User: The target is a cystatin-like protein from Elasmobranchii.

Target sequence: MAIDWQCRCAFIHIVFISVSTINQGLGSKSIHPHDKEVQNSLDFAVESFNTFSKDDHLFKVTRVVSARVEDLGGLLYILDAKLGRTQCRKGADENLTSCSSTEVAGLAKKFLCHFEVLSTFWRDEKYILQSNCKPLSRQE

Starting nanobody, numbered sequentially along the chain: EVQLVESGGGLVQTGDSLRLSCAASGSDLSDSTFAWFRQAPGKQRELVARVDDDGSTDYADFAKVRFTISRDTAKQTVYLQMSSLRPEDTAVYYCAVFPPRFIYWGQGTQVTVSS

Here is the predicted structure of the unmutated complex.
């Protein structure tokens, strides 16, 4: 029914972050998906996803489902995004933005991911609070 | 598999002191920043204090005078000494550690300050 219902549940993922069921979203506000810091936070989260992925190809964001921001000693970006497997291999020294998504049936892989990325005020650094990705059941 | 366990919370009276402890395990965190956050019911989680790997500290305005963060690197333990507690300090206090790319949180310890 609603596409977000069960996919927002804590599914397993590649990197374990302490998963307290905290009252998420309290004080958060919607932010435009094209916002520069939303895009920077997605790039950071996807870089982390690719680092720990066992797949030999890079994934990239194919759609931003939602973006929210709140204060947490910095700006906490709460991001739901779809990722798609690209034709670019890891370690090929290629720009991810120029990588095409794989359309070949059997080779396409898609994830629905929930990322939480903190950009701290005291350092110019980003940190992953959550990175939970669920394989999408529709394979091509 | 970094784990953080907070302790030292409880019910105290206005003006009392408490010392919170946070023991970290599962990885070498000597080069990481530790921080305390708190969350009162119905409010956003907020930074209380942090201590960097070189011992540098920083505090939220409400904590600058009354709270002291410290660390014991050998034990991978961070402390929050809270003095002159007030009812508005009532919250769950969370320990956090910031290794590269990730934040890990403890389960929290309740501090309740009665009038």
């Amino acid at each position: 029914m609603a596409i977000d219902w069960q996919c927002r549940c804590a599914f397993i993922h590649i990197v374990f972050i302490s998963v307290s069921t905290i009252n998420q979203g309290l004080g958060s506000k919607s932010i435009h998906p094209h916002d520069k810091e939303v895009q920077n936070s997605l790039d950071f989260a996807v870089e982390s996803f690719n680092t720990f992925s066992k797949d030999d190809h890079l994934f990239k964001v194919t759609r931003v489902v939602s973006a929210r921001v709140e204060d947490l000693g910095g700006l906490l970006y709460i991001l739901d995004a779809k990722l798609g497997r690209t034709q670019c291999r890891k370690g090929a020294d290629e720009n991810l933005t120029s990588c095409s998504s794989t359309e070949v049936a059997g080779l396409a892989k898609k994830f629905l991911c929930h990322f939480e990325v903190l950009s701290t005020f005291w350092r110019d650094e980003k940190y992953i609070l959550q990175s939970n990705c669920k394989p999408l059941s529709r394979q091509e | 598999e970094v784990q953080l366990v907070e302790s030292g919370g409880g019910l105290v009276q206005t003006g009392d002191s408490l010392r919170l402890s946070c023991a970290a395990s599962g990885s070498d965190l000597s080069d990481s920043t530790f921080a305390w956050f708190r969350q009162a019911p119905g409010k956003q989680r907020e930074l209380v204090a942090r201590v960097d790997d070189d011992g540098s500290t920083d505090y939220a305005d409400f904590a600058k005078v009354r709270f002291t963060i410290s660390r014991d690197t050998a034990k991978q333990t961070v402390y929050l000494q809270m003095s002159s507690l007030r009812p508005e300090d009532t919250a769950v206090y969370y320990c956090a550690v910031f290794p590269p790319r990730f934040i890990y949180w403890g389960q929290g310890t309740q501090v309740t300050v009665s009038s």

Model: All structures and binding changes here are computed predictions, not laboratory measurements.

User: What happens with the binder mutations phenylalanine 98 to glutamate and phenylalanine 102 to tyrosine?

Model: Computed binding drops sharply. In the starting CDR3, Phe98 rests against the target's Trp122 and Tyr127, and Phe102 against its Phe52 and Ile128. The mutant cannot be placed reliably. Both mutations bring polar groups to hydrophobic contacts, so either could be responsible.

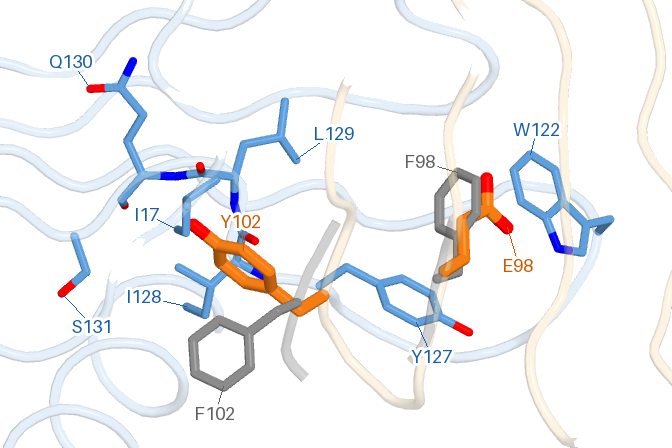
Phenylalanine 98 to glutamate and phenylalanine 102 to tyrosine on the earlier pose, with old side chains gray, new ones orange and target residues, including Trp122, Tyr127 and Ile128, blue. Only one of the repeated predictions is pictured each time, with dashes for its possible hydrogen bonds; a bond that most other predictions lack is treated as absent in the text.

User: What about arginine 50 to methionine with tyrosine 104 to tryptophan?

Model: This mutant comes out far behind the start in the prediction. Arg50 in CDR2 originally touches the target's Trp122, while Tyr104 in CDR3 has no consistent partner. No dependable complex emerges, and the two effects cannot be separated.

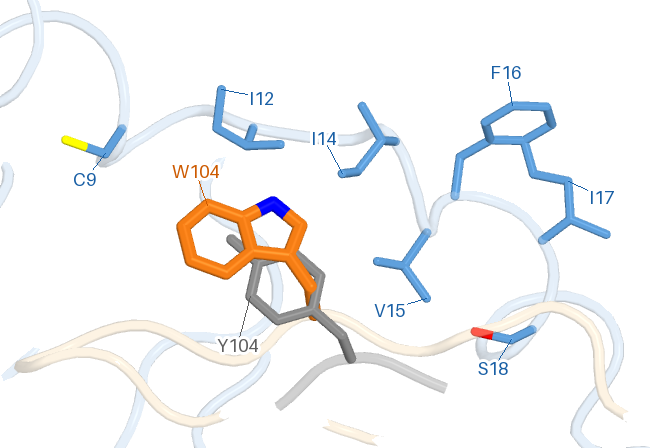
Tyrosine 104 to tryptophan, with target residues including Ile14, Val15 and Phe16.

User: And phenylalanine 102 to tyrosine alone?

Model: Predicted binding is greatly reduced. One added hydroxyl is enough to leave the binder's placement uncertain, which suggests that the target's Phe52 and Ile128 prefer a wholly nonpolar ring.

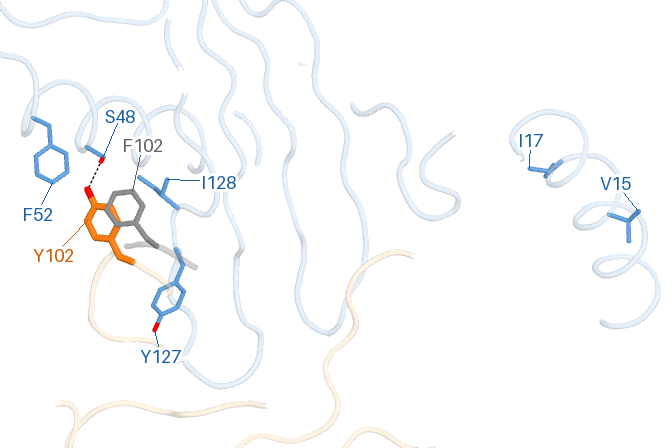
Phenylalanine 102 to tyrosine, with the target's Ser48, Phe52 and Ile128.

User: How does arginine 101 to tyrosine fare?

Model: It is much less likely to bind, by the model, so the start remains the best design so far. Arg101 in CDR3 forms a backbone hydrogen bond with the target's Ile128, whereas the mutant has no clear binding mode. Tyrosine could make the same bond, so that contact does not explain the loss.

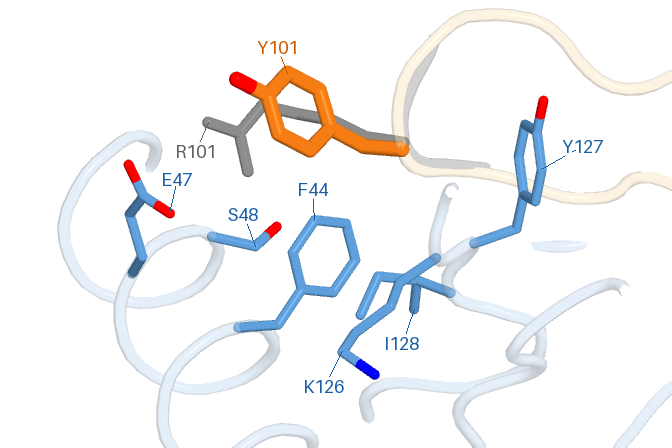
Arginine 101 to tyrosine on the earlier pose, with the target's Phe44, Glu47 and Ile128.

User: What does isoleucine 103 to valine do?

Model: Computed binding goes up, making this the best design so far. The shorter CDR3 side chain gives up the target's Leu118 but still meets Tyr127 and Leu129, and the backbone bond to Ile128 holds. The binder shifts, bringing its Arg101 against the target's Phe52. Less bulk may let the paired backbones settle together more easily.

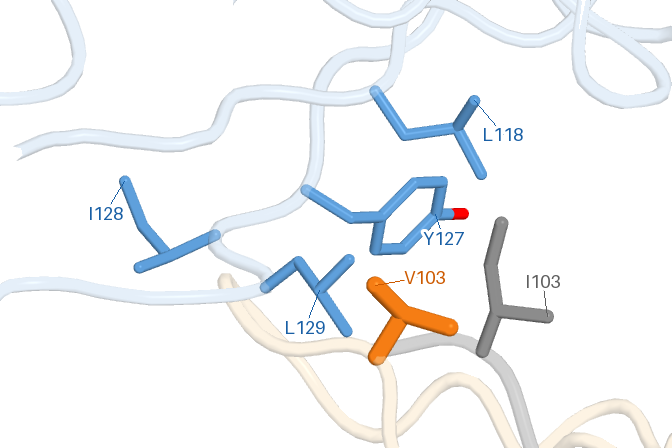
Isoleucine 103 to valine, with the target's Leu118, Tyr127, Ile128 and Leu129.

User: Keeping Val103, what about phenylalanine 98 to asparagine and proline 99 to serine?

Model: The pair is expected to reduce affinity severely. Phe98 lies against the target's Leu118, Trp122 and Tyr127, while Pro99 only grazes Tyr127. The mutant finds no convincing fit. Losing the ring is a plausible cause, though replacing proline could also loosen CDR3.

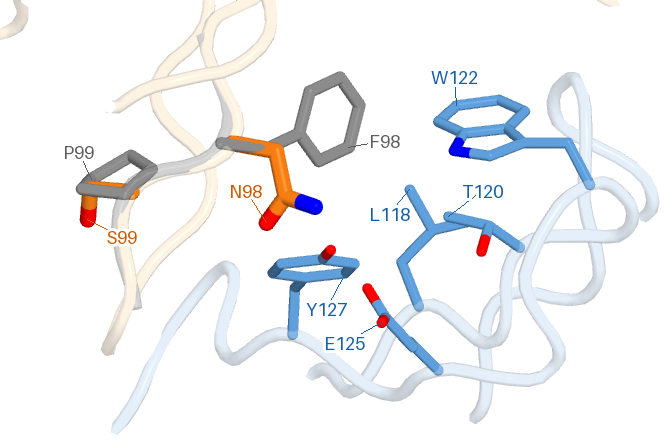
Phenylalanine 98 to asparagine and proline 99 to serine on the earlier pose, with the target's Leu118, Trp122 and Tyr127.

User: And arginine 101 to glycine with valine 103 to glycine?

Model: Predicted binding is improved, and both glycines carry forward. Position 101 loses contact with the target's Phe44 and Phe52, and position 103 with Tyr127 and Leu129, yet both keep their backbone bonds to Ile128. The binder moves, and its framework Leu47 gains a backbone hydrogen bond with the target's Leu72. Backbone fit may matter more here than side-chain packing, though neither mutation can take the credit alone.

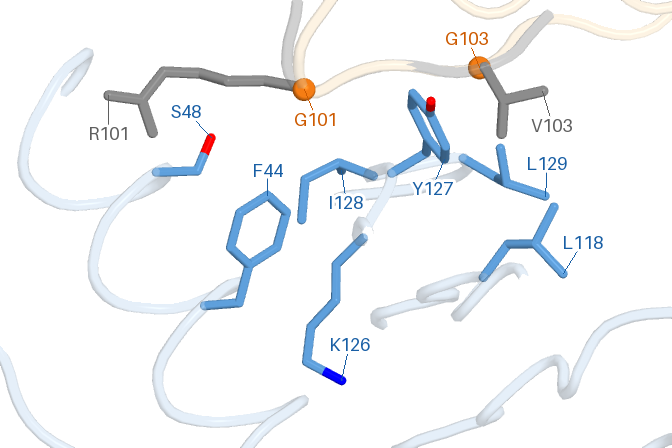
Arginine 101 to glycine and valine 103 to glycine, with the target's Phe44, Tyr127, Ile128 and Leu129.

User: What follows from aspartate 53 to glutamine and phenylalanine 98 to tyrosine?

Model: Computed binding falls far below that of the best design so far. Asp53 in CDR2 forms a salt bridge with the target's Arg123, which neutral glutamine merely brushes. Tyr98 retains the target's Leu118 and Tyr127 but loses Trp122 and Leu129, and the binder's Leu47 bond disappears. The lost charge and the added hydroxyl could each contribute.

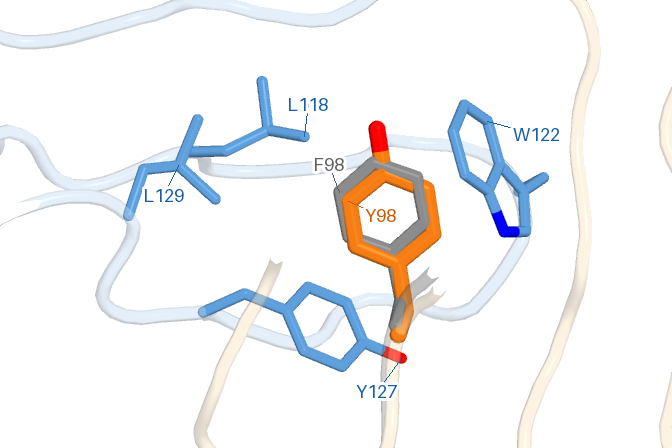
Phenylalanine 98 to tyrosine, with the target's Leu118, Trp122, Tyr127 and Leu129.

User: How about glycine 103 to alanine?

Model: It comes out behind in the prediction. Alanine keeps the backbone bond to the target's Ile128 and adds contact with Tyr127. However, the binder shifts, and its framework residues Phe37 and Leu47 lose their hold on the target's Leu72. A local gain seems to cost a better fit elsewhere.

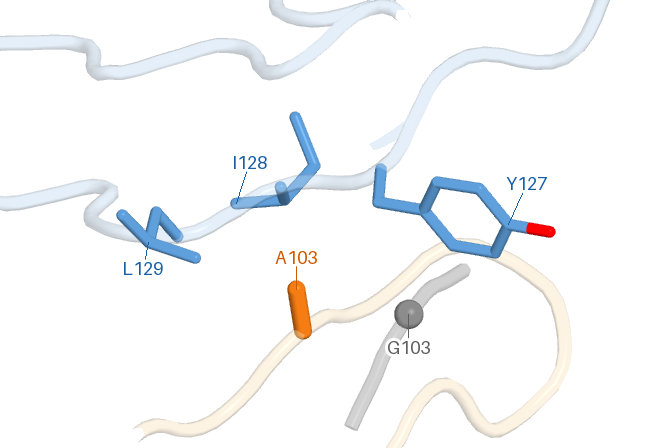
Glycine 103 to alanine, with the target's Tyr127, Ile128 and Leu129.

User: And glycine 101 to isoleucine?

Model: Predicted binding is essentially unchanged, so Gly101 stays. Isoleucine preserves the backbone bond to the target's Ile128 without adding packing. The binder repositions, losing its Leu47 bond and bringing its Arg50 near the target's similarly charged Arg123. Both changes look unfavorable, so the contacts do not fully explain the tie.

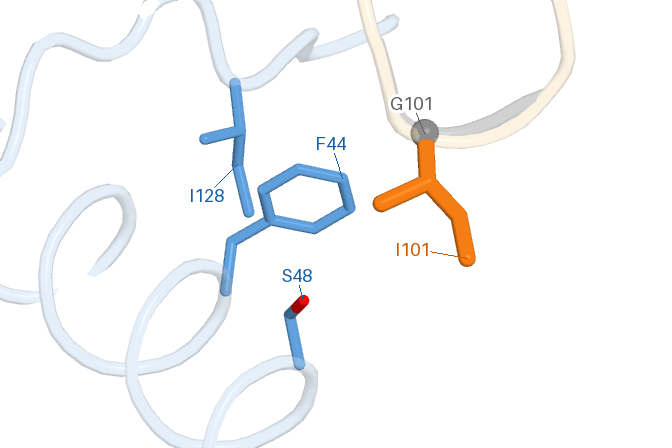
Glycine 101 to isoleucine, with the old binder laid onto the new pose beside the target's Phe44, Ser48 and Ile128.

User: What does glycine 103 to leucine do?

Model: The model makes this mutant far less likely to bind. Glycine bonds to the target's Ile128 through the backbone, while leucine yields no trustworthy arrangement. Crowding beside that bond would fit the earlier results at this position.

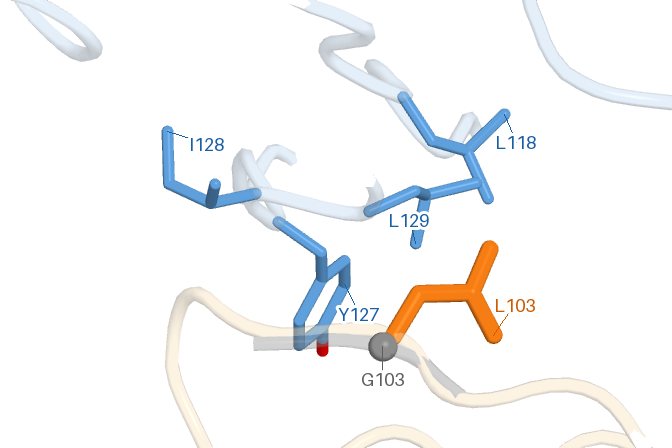
Glycine 103 to leucine on the earlier pose, with the target's Leu118, Tyr127, Ile128 and Leu129.

User: What about arginine 50 to tryptophan with aspartate 53 to glutamate?

Model: Together they are expected to enhance affinity, and this becomes the best design so far. Position 50 still meets the target's Trp122, and position 53 keeps its salt bridge to Arg123. The binder shifts, adding contact between Thr33 in CDR1 and the target's Trp122. An aromatic face may suit that tryptophan, and removing a positive charge may help near Arg123, but neither mutation is tested alone.

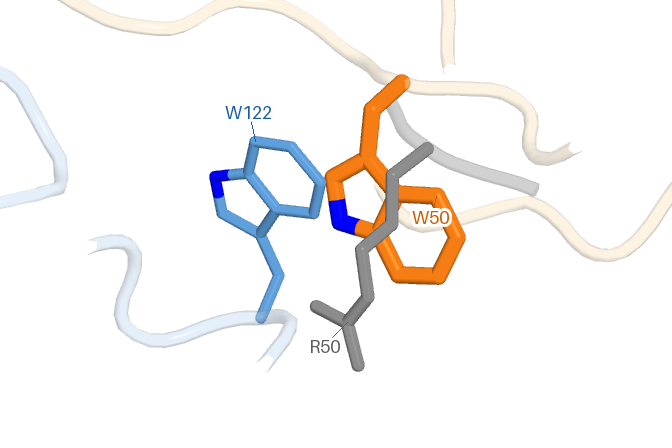
Arginine 50 to tryptophan, with the target's Trp122.

User: From there, how do phenylalanine 98 to tryptophan and tyrosine 104 to tryptophan fare?

Model: Computed binding goes down steeply. Beforehand, Phe98 sits against the target's Leu118, Trp122 and Tyr127, and Tyr104 just reaches its Leu129. Afterward, the binder's position is unresolved. Tryptophan may be too large at 98, although both mutants containing Trp104 also fare badly.

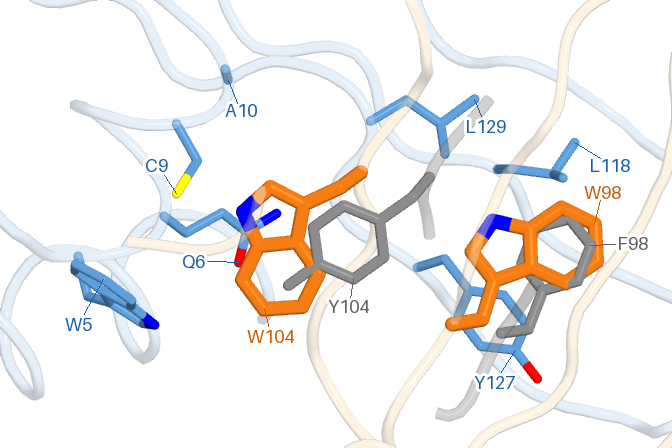
Phenylalanine 98 to tryptophan and tyrosine 104 to tryptophan, with target residues including Trp5, Leu118, Tyr127 and Leu129.

User: And tryptophan 50 back to arginine, with glycine 103 to methionine?

Model: This mutant lands far behind in the prediction. Arg50 still touches the target's Trp122, and Met103 adds packing against its Leu118, Tyr127 and Leu129 while keeping the Ile128 bond. As the binder moves, its Trp105 reaches the target's Leu72, but its Leu47 loses the bond there. Bulk at 103 again looks costly, though the reversal at 50 may share the blame.

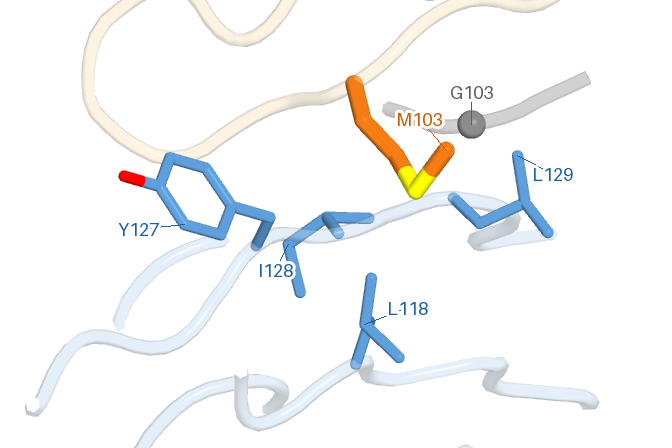
Glycine 103 to methionine, with the target's Leu118, Tyr127, Ile128 and Leu129.

User: What happens with phenylalanine 98 to leucine and tyrosine 104 to isoleucine?

Model: Predicted binding is strongly reduced. Leu98 keeps the target's Tyr127 but loses Leu118 and Trp122, while Ile104, like tyrosine, only skims its Leu129. The binder shifts, and its Thr33 leaves Trp122. Leucine may be too small to span this patch, although its effect is not isolated.

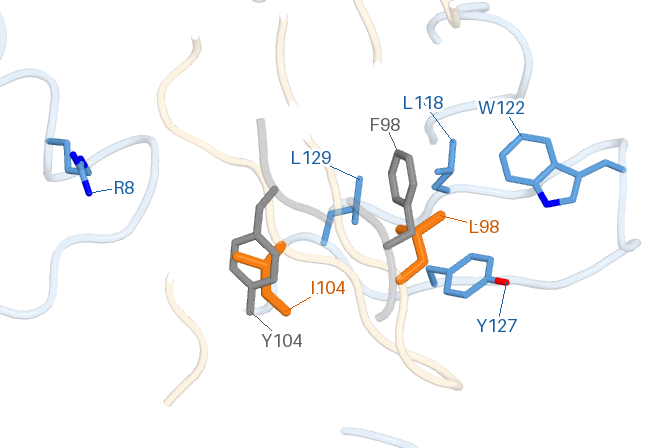
Phenylalanine 98 to leucine and tyrosine 104 to isoleucine, with the target's Leu118, Trp122, Tyr127 and Leu129.

User: Which design is best overall?

Model: It combines arginine 50 to tryptophan, aspartate 53 to glutamate, arginine 101 to glycine and isoleucine 103 to glycine. Its predicted binding is far better than the start's, and its interface is modelled with confidence.

Final sequence: EVQLVESGGGLVQTGDSLRLSCAASGSDLSDSTFAWFRQAPGKQRELVAWVDEDGSTDYADFAKVRFTISRDTAKQTVYLQMSSLRPEDTAVYYCAVFPPGFGYWGQGTQVTVSS

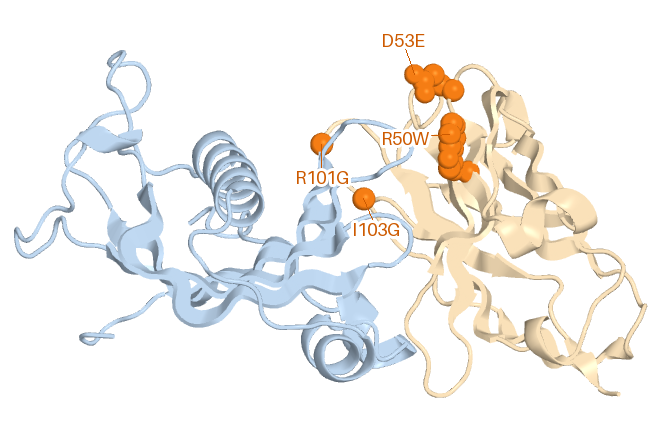
The final complex, with the target pale blue, the binder pale orange and side chains that differ from the start as orange spheres.

User: What does this target want from a binder?

Model: The predictions favor a CDR3 that pairs its backbone with the target's Ile128 through positions 101 and 103. Glycine suits 103 best, while 101 accepts glycine or isoleucine. Phenylalanines supply the hydrophobic packing, with Phe98 on the target's Leu118, Trp122 and Tyr127, and Phe102 on its Phe52 and Ile128.

They also favor Trp50 and Glu53 as a pair. The binder's Trp50 and Thr33 cover the target's Trp122, while its acidic Asp52 and Glu53 engage Arg123. In the framework, Phe37, Arg45 and the Leu47 backbone hold the target's Leu72, and Arg45 forms a salt bridge with its Glu70.

The predictions argue against bulk at 103, even when it adds contacts, and against tyrosine at 101 or 102. Replacing Phe98 or Tyr104 also looks risky, although that evidence comes only from paired mutations.